The target is an AMP-binding enzyme C-terminal domain-containing protein from Xenorhabdus bovienii, possibly represented here by a single domain.

Target sequence: MYHHYEFLFSLELENILSNYPGILAAAVVAKPDLHWGEVPHAFIELEENSSVTEIELDNYMLSIIARYKRPKGYTFLILPRNTNGKIIKEQLRNIIMNSK

Its site combines aromatic side chains with a positively charged patch. The binder is a helical minibinder of 84 residues.

Starting binder: PTPVELYVQAVRDGRPPMQLVPAADQALEALKRKSGRLPQRDVDAVTSTRDEASEAVDNGESPETIAAIFERLGAVLQEVERSQ

All structures and binding effects described here are computed, not measured.

At the outset, the binder's second helix sets Pro17, Met18 and Val21 against Trp36, in a target loop, while Val21, Pro22 and Asp25 meet the target's Tyr68. From the third helix, Arg50 also reaches Tyr68, and Ser54, Val57 and Asp58 gather around Trp36. Replacements are always in the binder, and each mutant is built from and compared with the best design so far, called the reference.

We look first at serine in place of Asp51, asparagine in place of Val57 and glutamate in place of Asp58. The predicted call is sharply reduced binding. In the reference, Asp51 only grazes the target's Arg67, Val57 rests on its His35 and Trp36, and Asp58 hydrogen-bonds to Trp36 and forms salt bridges with the target's Arg67, Arg70 and Lys72. The mutant cannot be placed reliably. Disturbance around Trp36 is plausible, but no single replacement can be blamed.

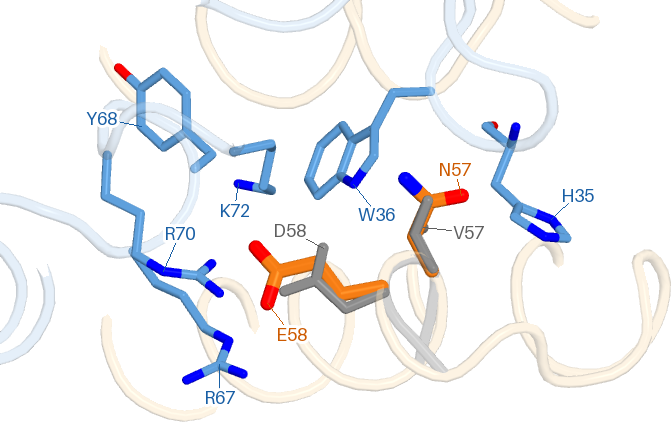
Glutamate in place of Asp58 and asparagine in place of Val57, overlaid on the reference pose near target His35, Trp36 and Arg67, with old side chains gray, new ones orange and target residues blue. The close-ups each come from a single predicted structure, whose polar contacts are dashed; only those that persist from model to model count as bonds in the text.

Against the reference, lysine in place of Asp58 is predicted to lose heavily on binding. No dependable pose emerges. The likely reason is electrostatic: a positive side chain now stands where a carboxylate paired with the target's Arg67, Arg70 and Lys72, and it cannot accept a hydrogen bond from the target's Trp36.

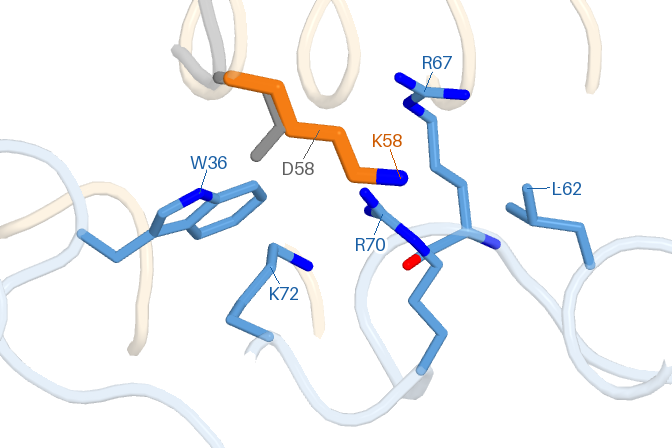
Lysine in place of Asp58, overlaid on the reference pose near target Trp36, Arg67, Arg70 and Lys72.

Next come lysines in place of Arg50, Val57 and Gly60, and predicted binding worsens greatly. Arg50 lay against the target's Tyr68, Val57 covered its His35 and Trp36, and Gly60, in a binder loop, just reached His35. Lost nonpolar packing or added positive charge near a basic site could be responsible, but the mutant's position is too uncertain to tell.

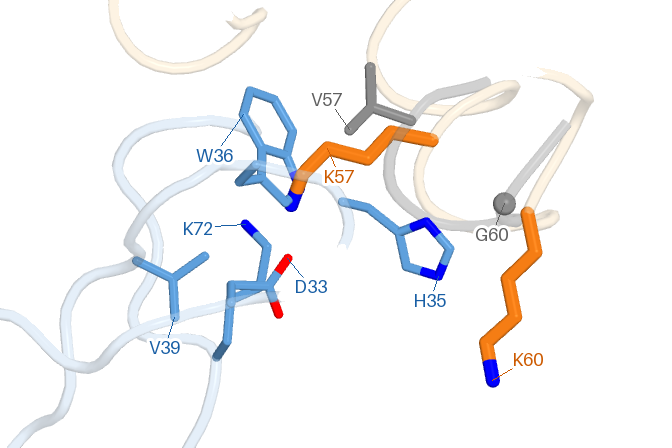
Lysines in place of Val57 and Gly60, overlaid on the reference pose near target Asp33, His35 and Trp36.

Relative to the reference, glutamine in place of Glu29, alanine in place of Ser54 and arginine in place of Glu71 are predicted to favor complex formation. Only position 54 touches the target consistently. Serine met the target's Trp36 and Arg67, whereas alanine keeps just Trp36. A methyl group may suit the indole ring better than a hydroxyl does, although the other replacements change the binder's charge and could contribute. This mutant becomes the reference.

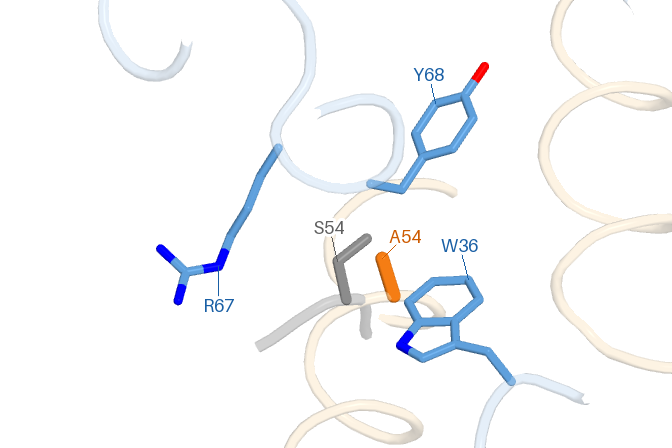
Alanine in place of Ser54, with target Trp36, Arg67 and Tyr68.

The prediction for glutamate in place of Val21 with tyrosine in place of Phe70 is improved binding. Position 21 gives up the target's Trp36 but stays on its Tyr68, and Tyr70, on the fourth helix, brushes Trp36 where phenylalanine made no lasting contact. Elsewhere, the binder's Met18 reaches Tyr68, Ala54 meets the target's Arg67, and Glu55 forms a salt bridge with that arginine. The gain may come from this wider settling, and both replacements are carried forward.

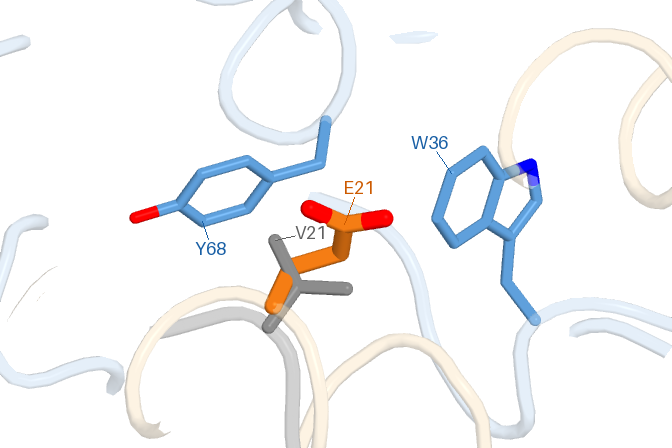
Glutamate in place of Val21, with target Trp36 and Tyr68.

The binder with serine in place of Glu21 is predicted to outbind the reference. Serine still touches the target's Tyr68, and the binder's Arg50 and Ala54 now lie against that ring too. Glu55 trades its salt bridge with the target's Arg67 for simple packing, so that bridge appears dispensable. A small, uncharged residue at 21 probably lets both helices close around the tyrosine. Ser21 is kept.

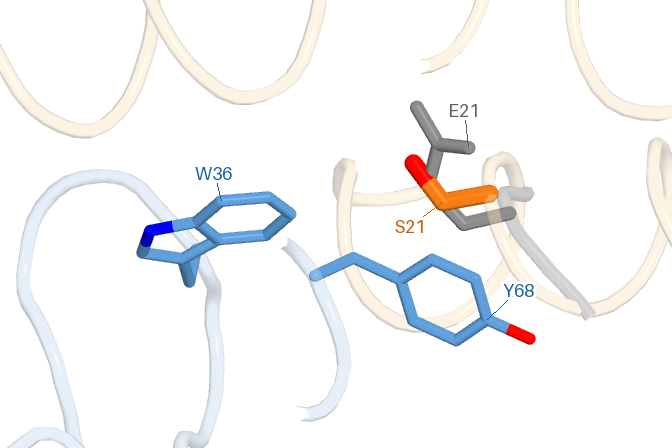
Serine in place of Glu21, with target Trp36 and Tyr68.

Now consider lysine in place of Pro22 with arginine in place of Asp51. The predicted call is reduced binding. Position 22 moves from the target's Tyr68 to its Tyr5 and Phe9, while position 51 loses its faint contact with the target's Arg67. The binder's Met18 exchanges target Phe7 for Val39, and Asp25 gains a salt bridge to target Lys69. An added salt bridge thus guarantees nothing, and the reference stands.

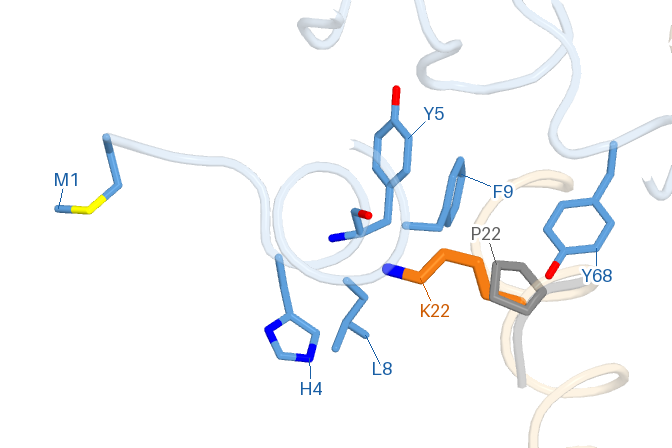
Lysine in place of Pro22, with target Tyr5, Phe9 and Tyr68.

Against the reference, lysine in place of Met18 with alanine in place of Pro22 loses by a wide margin in predicted binding. Met18 nestles among the target's Phe7, Phe9, Trp36, Glu38 and Tyr68, with a backbone-to-backbone hydrogen bond to Trp36, and Pro22 leans on Tyr68. The mutant finds no convincing placement. Burying a charge in such aromatic surroundings is probably costly, though the alanine may share responsibility.

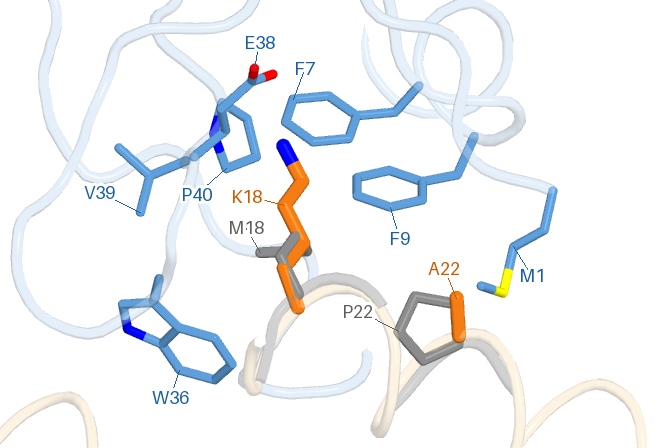
Lysine in place of Met18 and alanine in place of Pro22, overlaid on the reference pose near target Phe7, Phe9, Trp36 and Glu38.

We turn to alanine in place of Arg15, isoleucine in place of Pro22 and arginine in place of Lys34: computed binding improves. Positions 15 and 34 make no persistent target contact before or after. Where proline touched the target's Tyr68, isoleucine lies on its Phe7 and Phe9, and the binder's Met18 relinquishes Phe9. A branched hydrocarbon suits phenyl rings, making Ile22 the likeliest contributor, although it is not tested alone. All three replacements enter the reference.

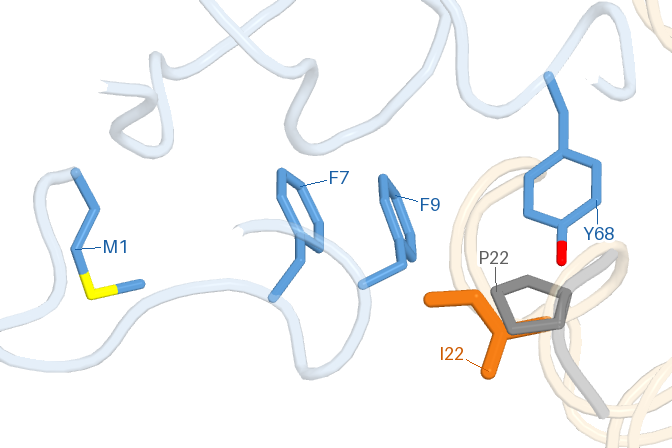
Isoleucine in place of Pro22, with target Phe7, Phe9 and Tyr68.

Relative to this reference, phenylalanine in place of Ile22, tyrosine in place of Asp25 and isoleucine in place of Arg50 are predicted to disfavor complex formation strongly. Positions 25 and 50 still touch the target's Tyr68, but the hydrogen bond from Asp25 is gone. Phe22 lies on the target's Tyr5, Leu8 and Phe9, both it and Met18 are off target Phe7, and Pro17 leaves target His35. The bulkier rings may push the second helix out of its seat.

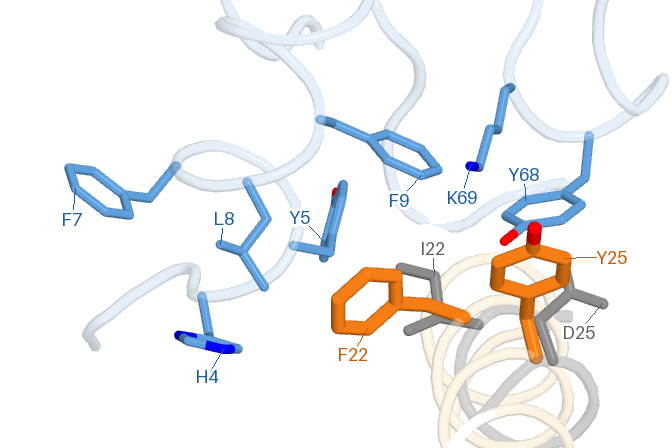
Phenylalanine in place of Ile22 and tyrosine in place of Asp25, with target Tyr5, Phe7, Leu8, Phe9 and Tyr68.

The prediction for valine in place of Met18, leucine in place of Glu55 and histidine in place of Tyr70 is severely impaired binding. Valine preserves the packing and backbone hydrogen bond with the target's Trp36 and picks up its Tyr5, but loses its Phe7, Glu38 and Tyr68. Leu55 stays on target Arg67, while His70 loses the light touch on Trp36. Valine seems too short to fill methionine's space, though its effect is not isolated.

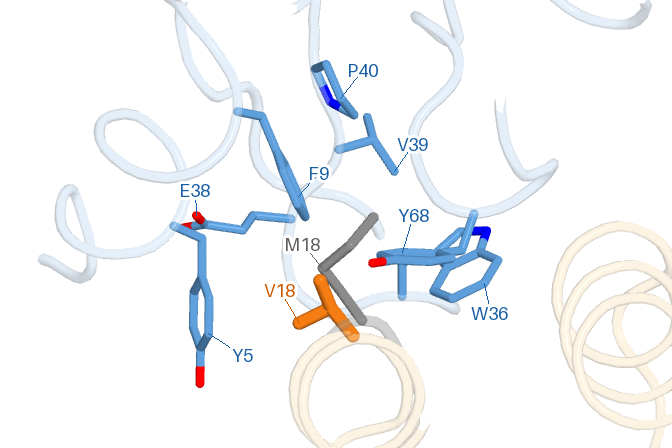
Valine in place of Met18, with target Tyr5, Trp36, Glu38 and Tyr68.

The binder with glutamate in place of Asp25 and glutamine in place of Asp42 roughly matches the reference in predicted binding. Asp25 lay against the target's Tyr68 and hydrogen-bonded to it, whereas the longer glutamate only skims it. Position 42 has no regular target contact in either form. That hydrogen bond may therefore be inessential, though the contacts do not explain why its loss costs so little. Neither replacement is kept.

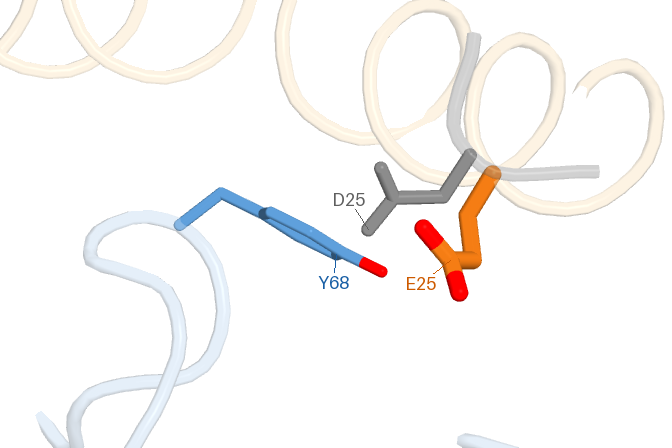
Glutamate in place of Asp25, with target Tyr68.

Take next glutamine in place of Pro17, arginine in place of Asp51 and proline in place of Val57. The predicted call is much weaker binding. Pro17 and Val57 each touched the target's His35 and Trp36, but Gln17 retains only Trp36 and Pro57 only His35. Arg51 brings positive charge close to the target's Arg67, and the binder's Asp58 loses its hydrogen bond to Trp36. Charge repulsion and distortion of the third helix by proline are both reasonable explanations.

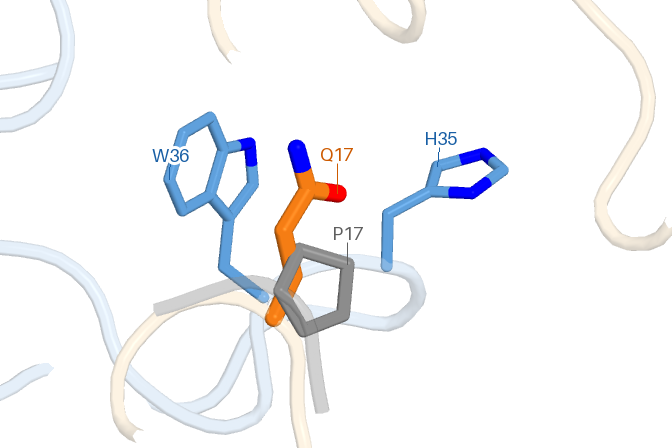
Glutamine in place of Pro17, with target His35 and Trp36.

Against the reference, alanine in place of Pro16, valine in place of Ala54 and asparagine in place of Asp58 are expected to lose badly on binding. Position 16 remains at the fringe of the target's Trp36 and Gly37. Val54 holds the target's Trp36 and Tyr68 but not its Arg67. Asn58 still hydrogen-bonds to Trp36, yet the salt bridges to target Arg67, Arg70 and Lys72 vanish. Since asparagine is similar in shape to aspartate, this suggests that charge matters at 58, although crowding by valine may also count.

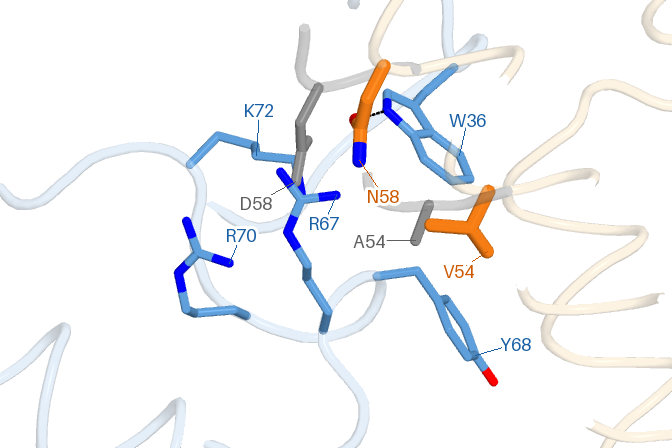
Asparagine in place of Asp58 and valine in place of Ala54, with target Trp36, Arg67, Arg70 and Lys72.

With alanine in place of Met18 and valine in place of Asp58, modelled binding worsens drastically. No trustworthy complex is obtained, so we reason from the old contacts. Alanine probably cannot span the target's Phe7, Trp36 and Tyr68 as methionine did, and valine offers no charge to the basic patch. The two effects cannot be separated here.

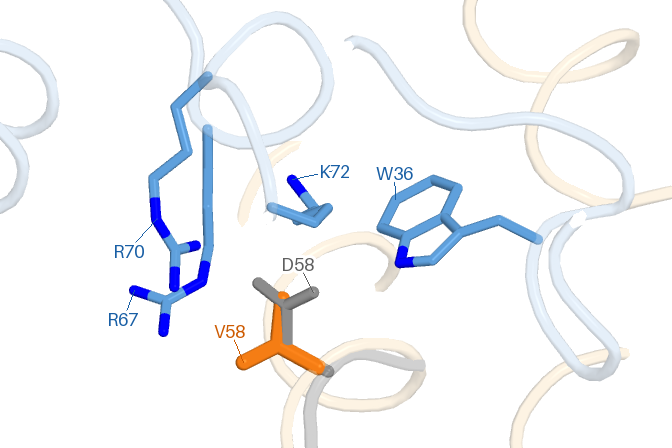
Valine in place of Asp58, overlaid on the reference pose near target Trp36, Arg67, Arg70 and Lys72.

Relative to the reference, leucine in place of Asp25 with glutamine in place of Ala54 is predicted to make complex formation far less favorable. How this mutant would sit is unresolved. Leucine cannot reproduce the hydrogen bond to the target's Tyr68, but glutamate gave that up with little consequence. Suspicion therefore leans toward glutamine, which must fit where a methyl group sat among the target's Trp36, Arg67 and Tyr68, though losing the charge at 25 could also matter.

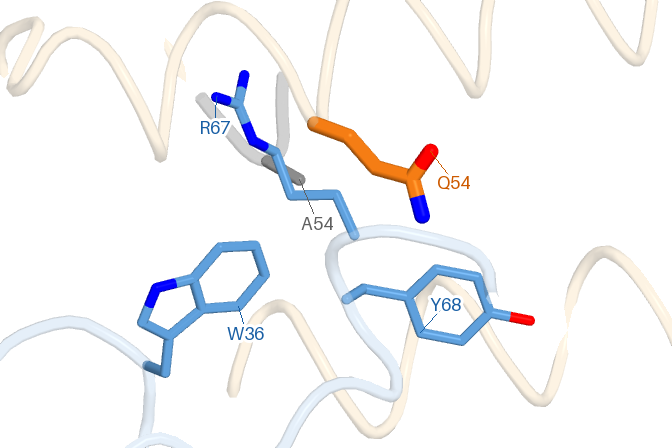
Glutamine in place of Ala54, with target Trp36, Arg67 and Tyr68.

The prediction for valine in place of Ser21, a return to the starting residue, is impaired binding. Valine keeps the contact with the target's Tyr68 and also reaches its Trp36, so touching more of the target is not necessarily better. Serine now comes out ahead of both glutamate and valine in single replacements, which suggests that this spot has room only for a small side chain.

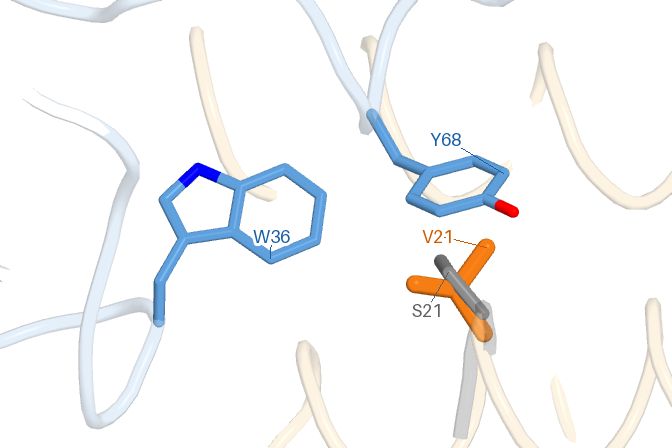
Valine in place of Ser21, with target Trp36 and Tyr68.

The binder with histidine in place of Ser21, alanine in place of Ile22 and lysine in place of Ala54 falls far short of the reference in predicted binding. It has no well-defined position on the target. Histidine and lysine plausibly crowd the target's Tyr68, lysine adds positive charge beside its Arg67, and alanine removes most of the side chain that covered its Phe7 and Phe9.

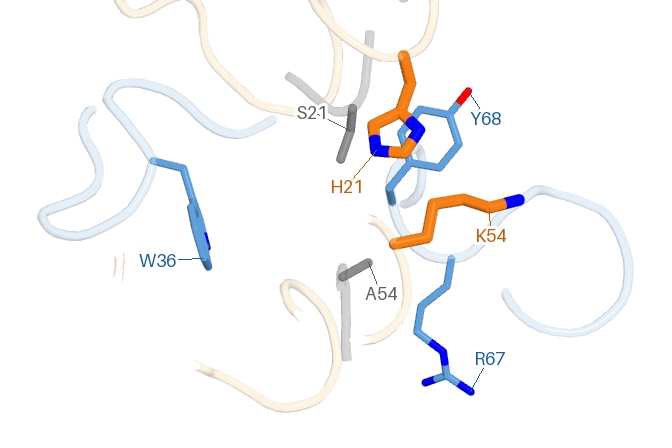
Lysine in place of Ala54 and histidine in place of Ser21, with target Trp36, Arg67 and Tyr68.

The best design overall is thus the mutant that introduces Ile22. It differs from the start by Ala15, Ser21, Ile22, Gln29, Arg34, Ala54, Tyr70 and Arg71. Its predicted binding is far better than the starting binder's, and its interface is modelled with confidence.

Final binder: PTPVELYVQAVRDGAPPMQLSIAADQALQALKRRSGRLPQRDVDAVTSTRDEAAEAVDNGESPETIAAIYRRLGAVLQEVERSQ

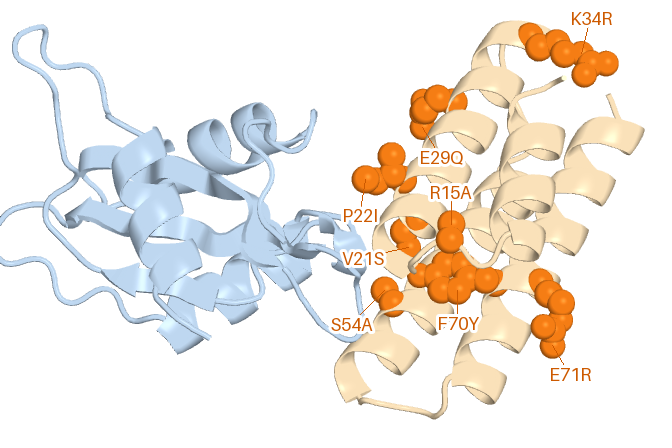
The whole final complex, with the target pale blue, the binder pale orange and side chains that differ from the start as orange spheres.

What does this target want from a binder? The predictions favor one that surrounds the target's Trp36 and Tyr68 and answers its basic patch with a negative charge. On the third helix, that means aspartate at 58, facing the target's Arg67, Arg70 and Lys72, with a compact nonpolar valine at 57 and a side chain as small as alanine at 54. On the second helix, they favor proline at 17 against the target's His35 and Trp36, a long, flexible, nonpolar methionine at 18, a small serine at 21, and isoleucine at 22 against the target's Phe7 and Phe9. The binder's Asp25 and Arg50 flank Tyr68, and glutamate appears about as acceptable at 25.

The predictions disfavor reversing or removing the charge at 58, shortening or charging the side chain at 18, adding bulk at 21 or 54, placing polar residues or proline at 57, and bringing new positive charge close to the target's Arg67. Only the preference for serine at 21 and the penalty for lysine at 58 rest on single replacements; the rest is inferred from mutants carrying several at once.